Student: Which surface of the target does this nanobody cover?

Tutor: The target is subtilisin inhibitor 1 from the grass family, Poaceae, and the modelled site spans a helix, a neighbouring strand and loops, including a proline-rich stretch near the N-terminus. Every structure and binding effect here is computed rather than measured.

Student: The target sequence is: MEGSLMREKAGPPAPHHQNQKTSWPEVVGMPATPAVAKIMGDRPDVAVEVLPPGTHLLPGANPLRVRVFINGLGTVAKVPHVG

The starting nanobody is: EVQVVESGGGLVQPGGSLRLSCAASGFTFSSSDSAIGWYRQAPGNQHERVAIIPRDGSTEYPDSVKGRFTISRDNAKNTGYLQMNSLKSEDTAVYYCATMTLASGGIFKTYWGQGTQVTVSS

Predicted complex (target, then binder):
Amino acid sequence: MEGSLMREKAGPPAPHHQNQKTSWPEVVGMPATPAVAKIMGDRPDVAVEVLPPGTHLLPGANPLRVRVFINGLGTVAKVPHVG
Amino acid sequence: EVQVVESGGGLVQPGGSLRLSCAASGFTFSSSDSAIGWYRQAPGNQHERVAIIPRDGSTEYPDSVKGRFTISRDNAKNTGYLQMNSLKSEDTAVYYCATMTLASGGIFKTYWGQGTQVTVSS
């Protein structure tokens, strides 16, 4: 196992988008898979966690994370945002 | 180890064509819920997404390349492609392939290649 594997292999610098999107209200109600594709297509520098309802969250913000909360039907239940 | 490798870049005259390839290993497109995207960066500029194809095949392009670039994927070959036609000098950039796929624990991650240079010059 070589070095750090935080998805940031030797490649371009983390993408820098002048108008960085931080919120995806448009994906609420979508199935999780196309919602994740939209989020990661817009912000390929973030990791996306898909979480069931009721997941306990510790305090803290992460500028490279988007959490997507799904309901029991596998659709996005809340507006995903960076943090 | 997951690897993504671009190929097919080079020097081409305006109006010419190139086909870029994005070969992935360490996971399989056919057994995973994945998207493939192409991004480019010219010196002094920010990254620009030029194409994305999710597993369902619904492609997206910005206006700067729409009608000239076509993204595709061959899941059996674990490879994505970007066909670039009617190339212009402003298309000169390093082109990067990104694959976006489910890792363990419900976490989706992006895997980048090292880039392939495309230069459009007479």

Numbering runs sequentially along each chain, with no antibody scheme. Is M100G, in the binder's CDR3, an upgrade over the start for binding?

Tutor: No, it's a predicted downgrade. Glycine removes a long hydrophobic side chain and loosens the backbone. Neither the start nor this variant can be placed reliably on the target, so contacts can't explain the result. The start remains the running best.

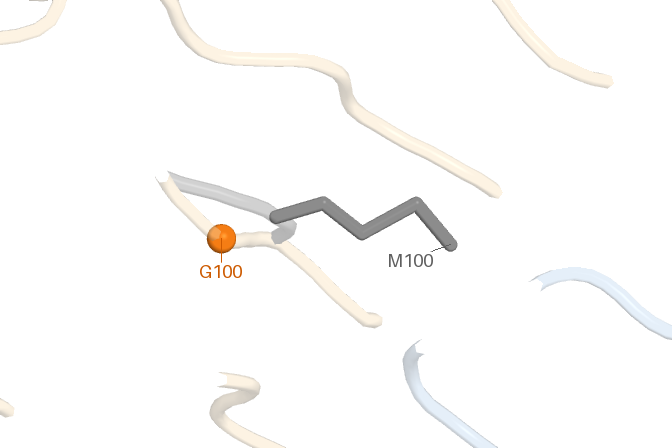
M100G is shown with the old binder laid onto the new pose, the old side chain gray and the new residue orange, with no target residue (otherwise blue) near enough to draw. Dashes in these pictures mark polar contacts in a single prediction; a bond that most other predictions lack is treated as absent in the text.

Student: Would K109E, also in CDR3, be considered an affinity-maturing mutation?

Tutor: No, it erodes predicted affinity. It turns a positive charge negative, but with the binding geometry uncertain, I can't point to a target partner that feels the reversal.

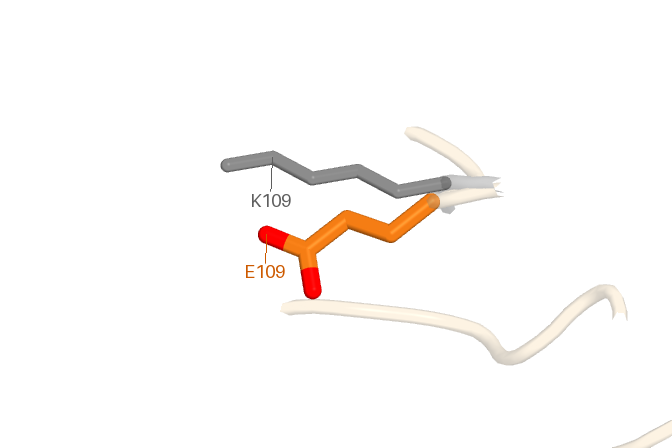
K109E is shown with the old binder laid onto the new pose and no target residue close enough to draw.

Student: Is the M100D variant a weaker or stronger partner for the target?

Tutor: Weaker, the prediction suggests. Aspartate is short, charged and costly to bury compared with methionine, though there is no dependable complex in which to check that idea.

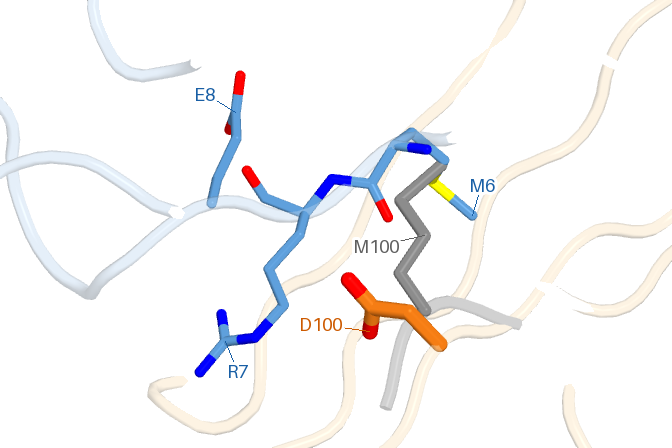
M100D is shown with target M6, R7 and E8, the old binder laid onto the new pose.

Student: Should I expect F108L, in CDR3, to leave binding intact, or change it?

Tutor: Expect a change for the worse. Leucine keeps the hydrophobic character but gives up the flat aromatic ring. Shape may matter, although the binder's placement stays unresolved.

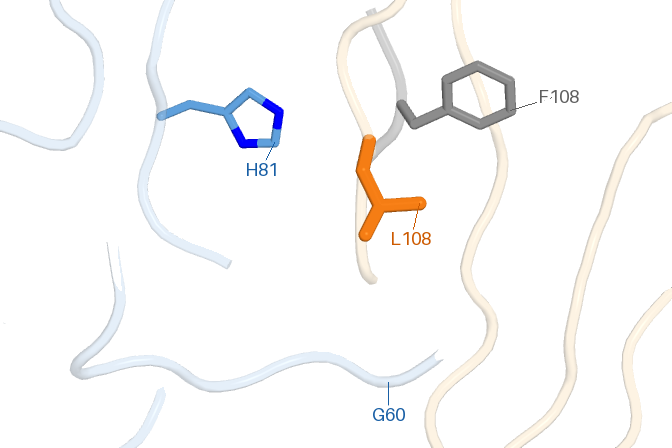
F108L is shown with target G60 and H81, the old binder laid onto the new pose.

Student: Is binding preserved with P54E, in CDR2?

Tutor: No, it's predicted to be reduced. A rigid, nonpolar proline becomes a flexible acid, which could alter the loop's shape or its surface chemistry. There are no trustworthy contacts to distinguish the two.

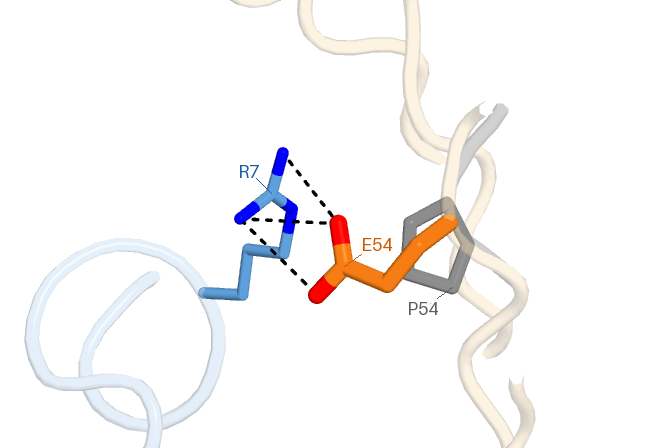
P54E is shown with target R7, the old binder laid onto the new pose.

Student: Is F108I an upgrade over the running best?

Tutor: No, it's a computed downgrade, again without a settled orientation. Isoleucine branches closer to the backbone than leucine, but neither arrangement seems to substitute for the ring.

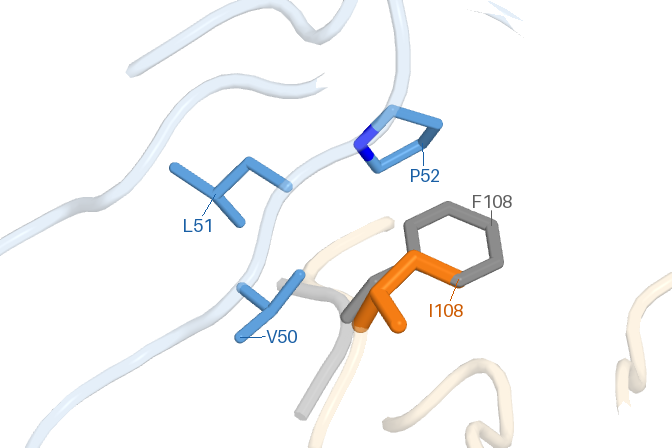
F108I is shown with target V50, L51 and P52, the old binder laid onto the new pose.

Student: Would F108M count as affinity-maturing?

Tutor: No, modelled affinity drops. Even a flexible hydrophobic chain falls short of phenylalanine. That suggests a preference for an aromatic residue, an inference from the outcomes alone, since the interface is still uncertain.

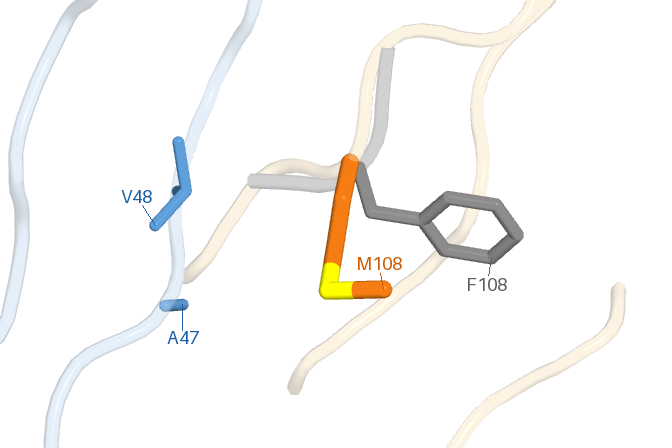
F108M is shown with target A47 and V48, the old binder laid onto the new pose.

Student: Does T110F, in CDR3, make a weaker or stronger partner?

Tutor: Weaker, by prediction. A small side chain that can hydrogen-bond gives way to a bulky ring. Without a credible placement, I can't say whether the lost hydroxyl or the added size matters.

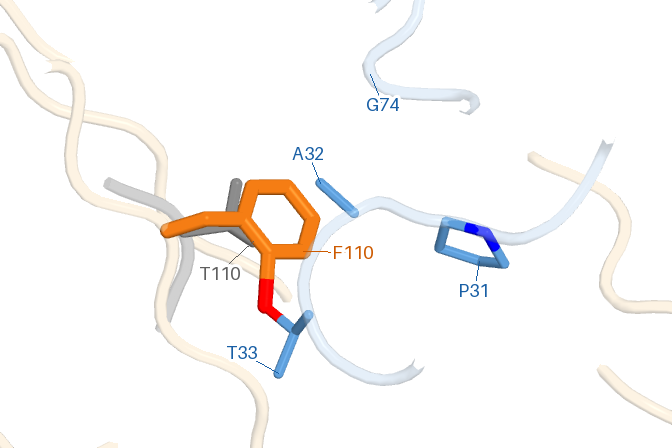
T110F is shown with target P31, A32, T33 and G74, the old binder laid onto the new pose.

Student: Should I expect I107E to leave binding intact, or change it?

Tutor: The computed change is for the worse. This CDR3 position trades a hydrophobic side chain for a charged one, and no reliable contacts account for the loss. The running best is still the start.

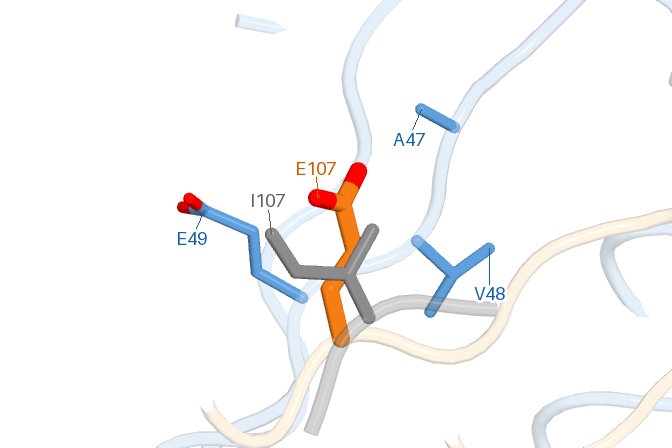
I107E is shown with target A47, V48 and E49.

Student: Is binding preserved in the G106Y variant, next door in CDR3?

Tutor: Preserved and greatly improved, the prediction says. With glycine the binder has no well-defined position, whereas now Y106 lies against target E49 and L51, and its backbone hydrogen-bonds to the backbone of target V50.

Student: Couldn't glycine make that backbone bond too?

Tutor: In principle, yes. But tyrosine adds a broad ring that can cover a leucine and the nonpolar stem of a glutamate, which plausibly holds the loop against the target strand. G106Y is carried forward in the new running best.

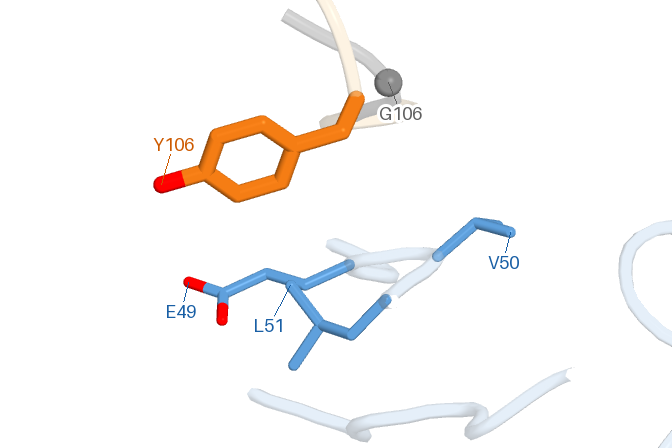
G106Y is shown with target E49, V50 and L51.

Student: Is adding F108Y an upgrade over that running best?

Tutor: Yes, it's a predicted upgrade. Both rings rest on target V36 and M40 in the helix and V50 in the strand, and both residues make a backbone hydrogen bond with the backbone of target V48. Elsewhere, binder framework H47 gains contact with target P12.

Keeping a ring fits the earlier losses with leucine, isoleucine and methionine. The new hydroxyl has no evident partner, however, so the local contacts don't explain the gain. F108Y is kept alongside G106Y.

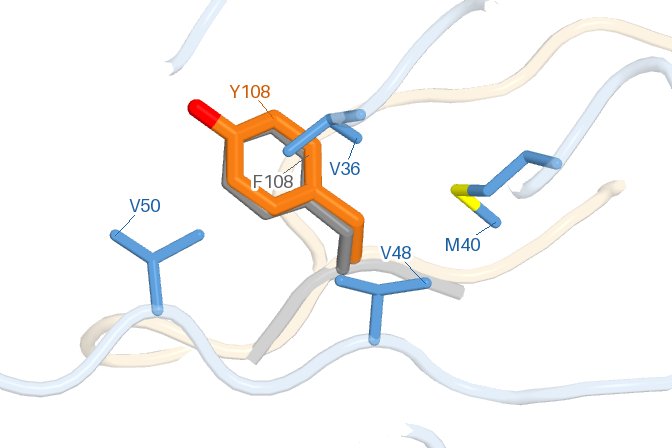
F108Y is shown with target V36, M40, V48 and V50.

Student: Would S34I, in CDR1, be considered affinity-maturing?

Tutor: Yes, it matures predicted affinity. Serine makes no consistent contact, while I34 nestles against T33, V36 and A37 on the target helix. Their methyl groups offer a natural surface for a branched hydrocarbon side chain.

Other contacts shift too. Binder Y96 picks up target P13, binder D33 loses its hydrogen bond and packing with target T33, and binder H47 leaves target P12. The new hydrophobic contacts seem to outweigh those losses, and S34I joins the running best.

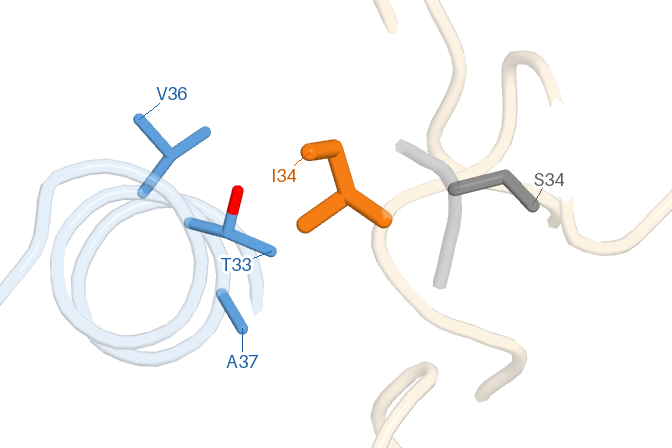
S34I is shown with target T33, V36 and A37.

Student: Is the I34F variant a weaker or stronger partner?

Tutor: Far weaker, it appears from the prediction. Phenylalanine still touches target T33 and V36 but loses A37. That alone seems little for so large a drop, so perhaps the bigger, flatter side chain also fits the helix poorly. The binder keeps I34.

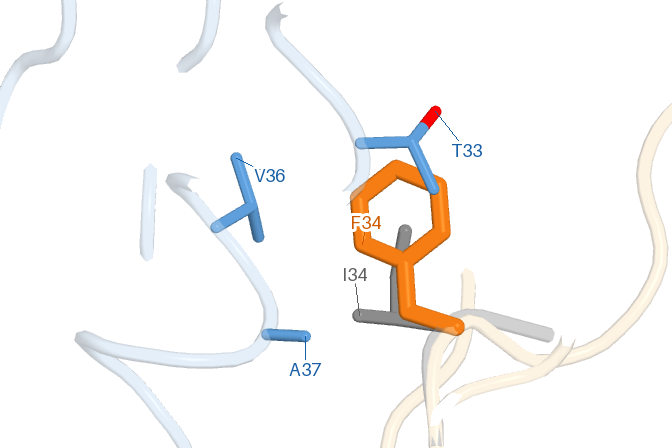
I34F is shown with target T33, V36 and A37.

Student: Should I expect M100S to leave binding intact, or change it?

Tutor: Expect a large change for the worse. In the running best, M100 lies across target M40 and G41. Serine keeps only M40, and binder R49 also stops packing against target G41. Glycine leaves the helix surface open, and methionine probably has the length to cover it where serine doesn't.

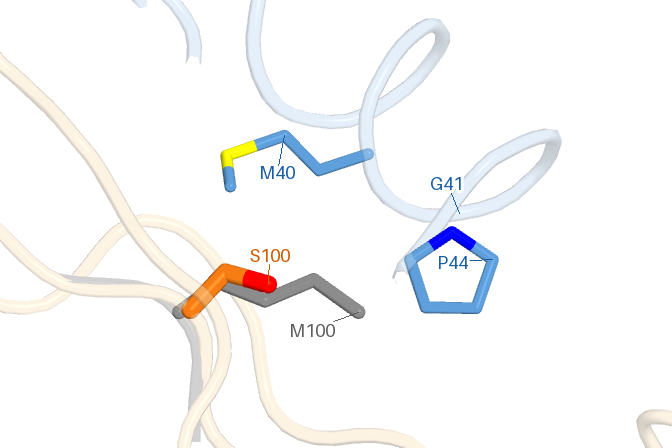
M100S is shown with target M40, G41 and P44.

Student: Is binding preserved in the I34T variant?

Tutor: No, computed binding is reduced. Threonine holds none of isoleucine's contacts with target T33, V36 and A37 steadily. Binder D33 regains its hydrogen bond and packing with target T33, and binder A35 meets target A37, while binder K109 loses target A47. Threonine branches like isoleucine but is shorter and more polar, so it seems to behave much like the original serine.

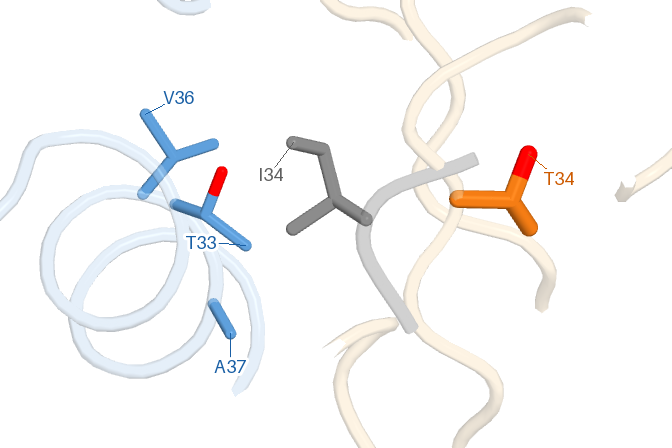
I34T is shown with target T33, V36 and A37.

Student: Is Y106V an upgrade over the running best?

Tutor: No, it's a steep predicted downgrade. Tyrosine engages target E49, V50 and L51, but with valine the binder can no longer be placed with confidence. Valine is hydrophobic and suits strands, so those properties look insufficient. Like glycine, it may simply lack the ring's reach and area.

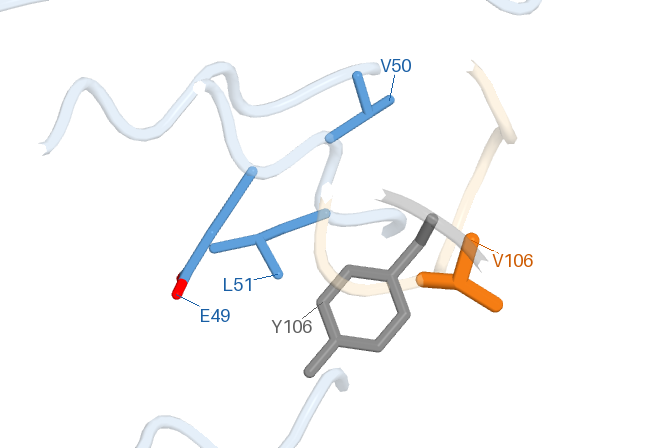
Y106V is shown with target E49, V50 and L51.

Student: Would M100H be an affinity-maturing mutation?

Tutor: No, it sharply erodes modelled affinity. Methionine's contacts with target M40 and G41 give way to an uncertain complex. Histidine offers bulk, but as a rigid, polar ring. With glycine, aspartate and serine also losing, I infer that this position prefers a long, flexible, nonpolar chain.

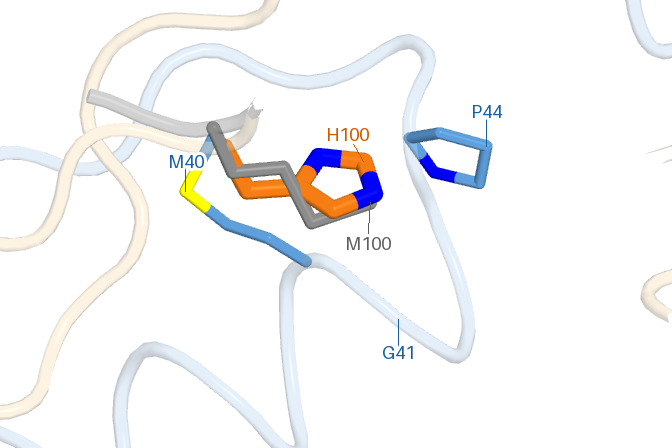
M100H is shown with target M40, G41 and P44, the variant laid onto the earlier design's pose.

Student: Which design is best overall?

Tutor: The one carrying S34I, G106Y and F108Y, which has a confidently modelled interface and is predicted to bind far better than the start.

Its sequence is: EVQVVESGGGLVQPGGSLRLSCAASGFTFSSSDIAIGWYRQAPGNQHERVAIIPRDGSTEYPDSVKGRFTISRDNAKNTGYLQMNSLKSEDTAVYYCATMTLASGYIYKTYWGQGTQVTVSS

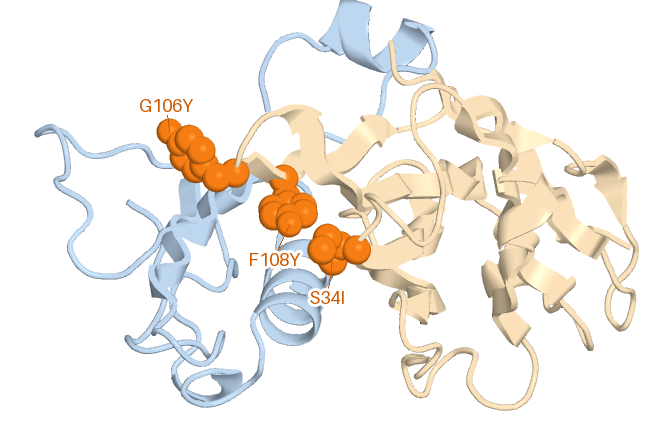
The whole final complex is shown with the target pale blue, the binder pale orange and the side chains that differ from the start as orange spheres.

Student: So what does this target want from a binder?

Tutor: The predictions favor a CDR3 that pairs backbone to backbone with the target strand at V48 and V50, with tyrosines at binder positions 106 and 108. The first covers target E49 and L51, and the second bridges strand and helix. Along the helix they favor well-fitted nonpolar side chains: binder I34 against target T33, V36 and A37, and binder M100 against target M40 and G41.

The binder's framework also takes part, though no variant tests it. Its Y39 and R49 hydrogen-bond to the backbone of target G41, and R49 forms a salt bridge with target D42. Its H47, Y96 and W112 lie against target prolines.

The predictions disfavor glycine or valine at binder position 106, nonaromatic replacements at 108, small polar residues or phenylalanine at 34, and short or polar residues at 100. With less structural support, they also argue against glutamate at 54, 107 or 109 and phenylalanine at 110. Throughout, they favor hydrophobic side chains whose size and shape match the patch they cover.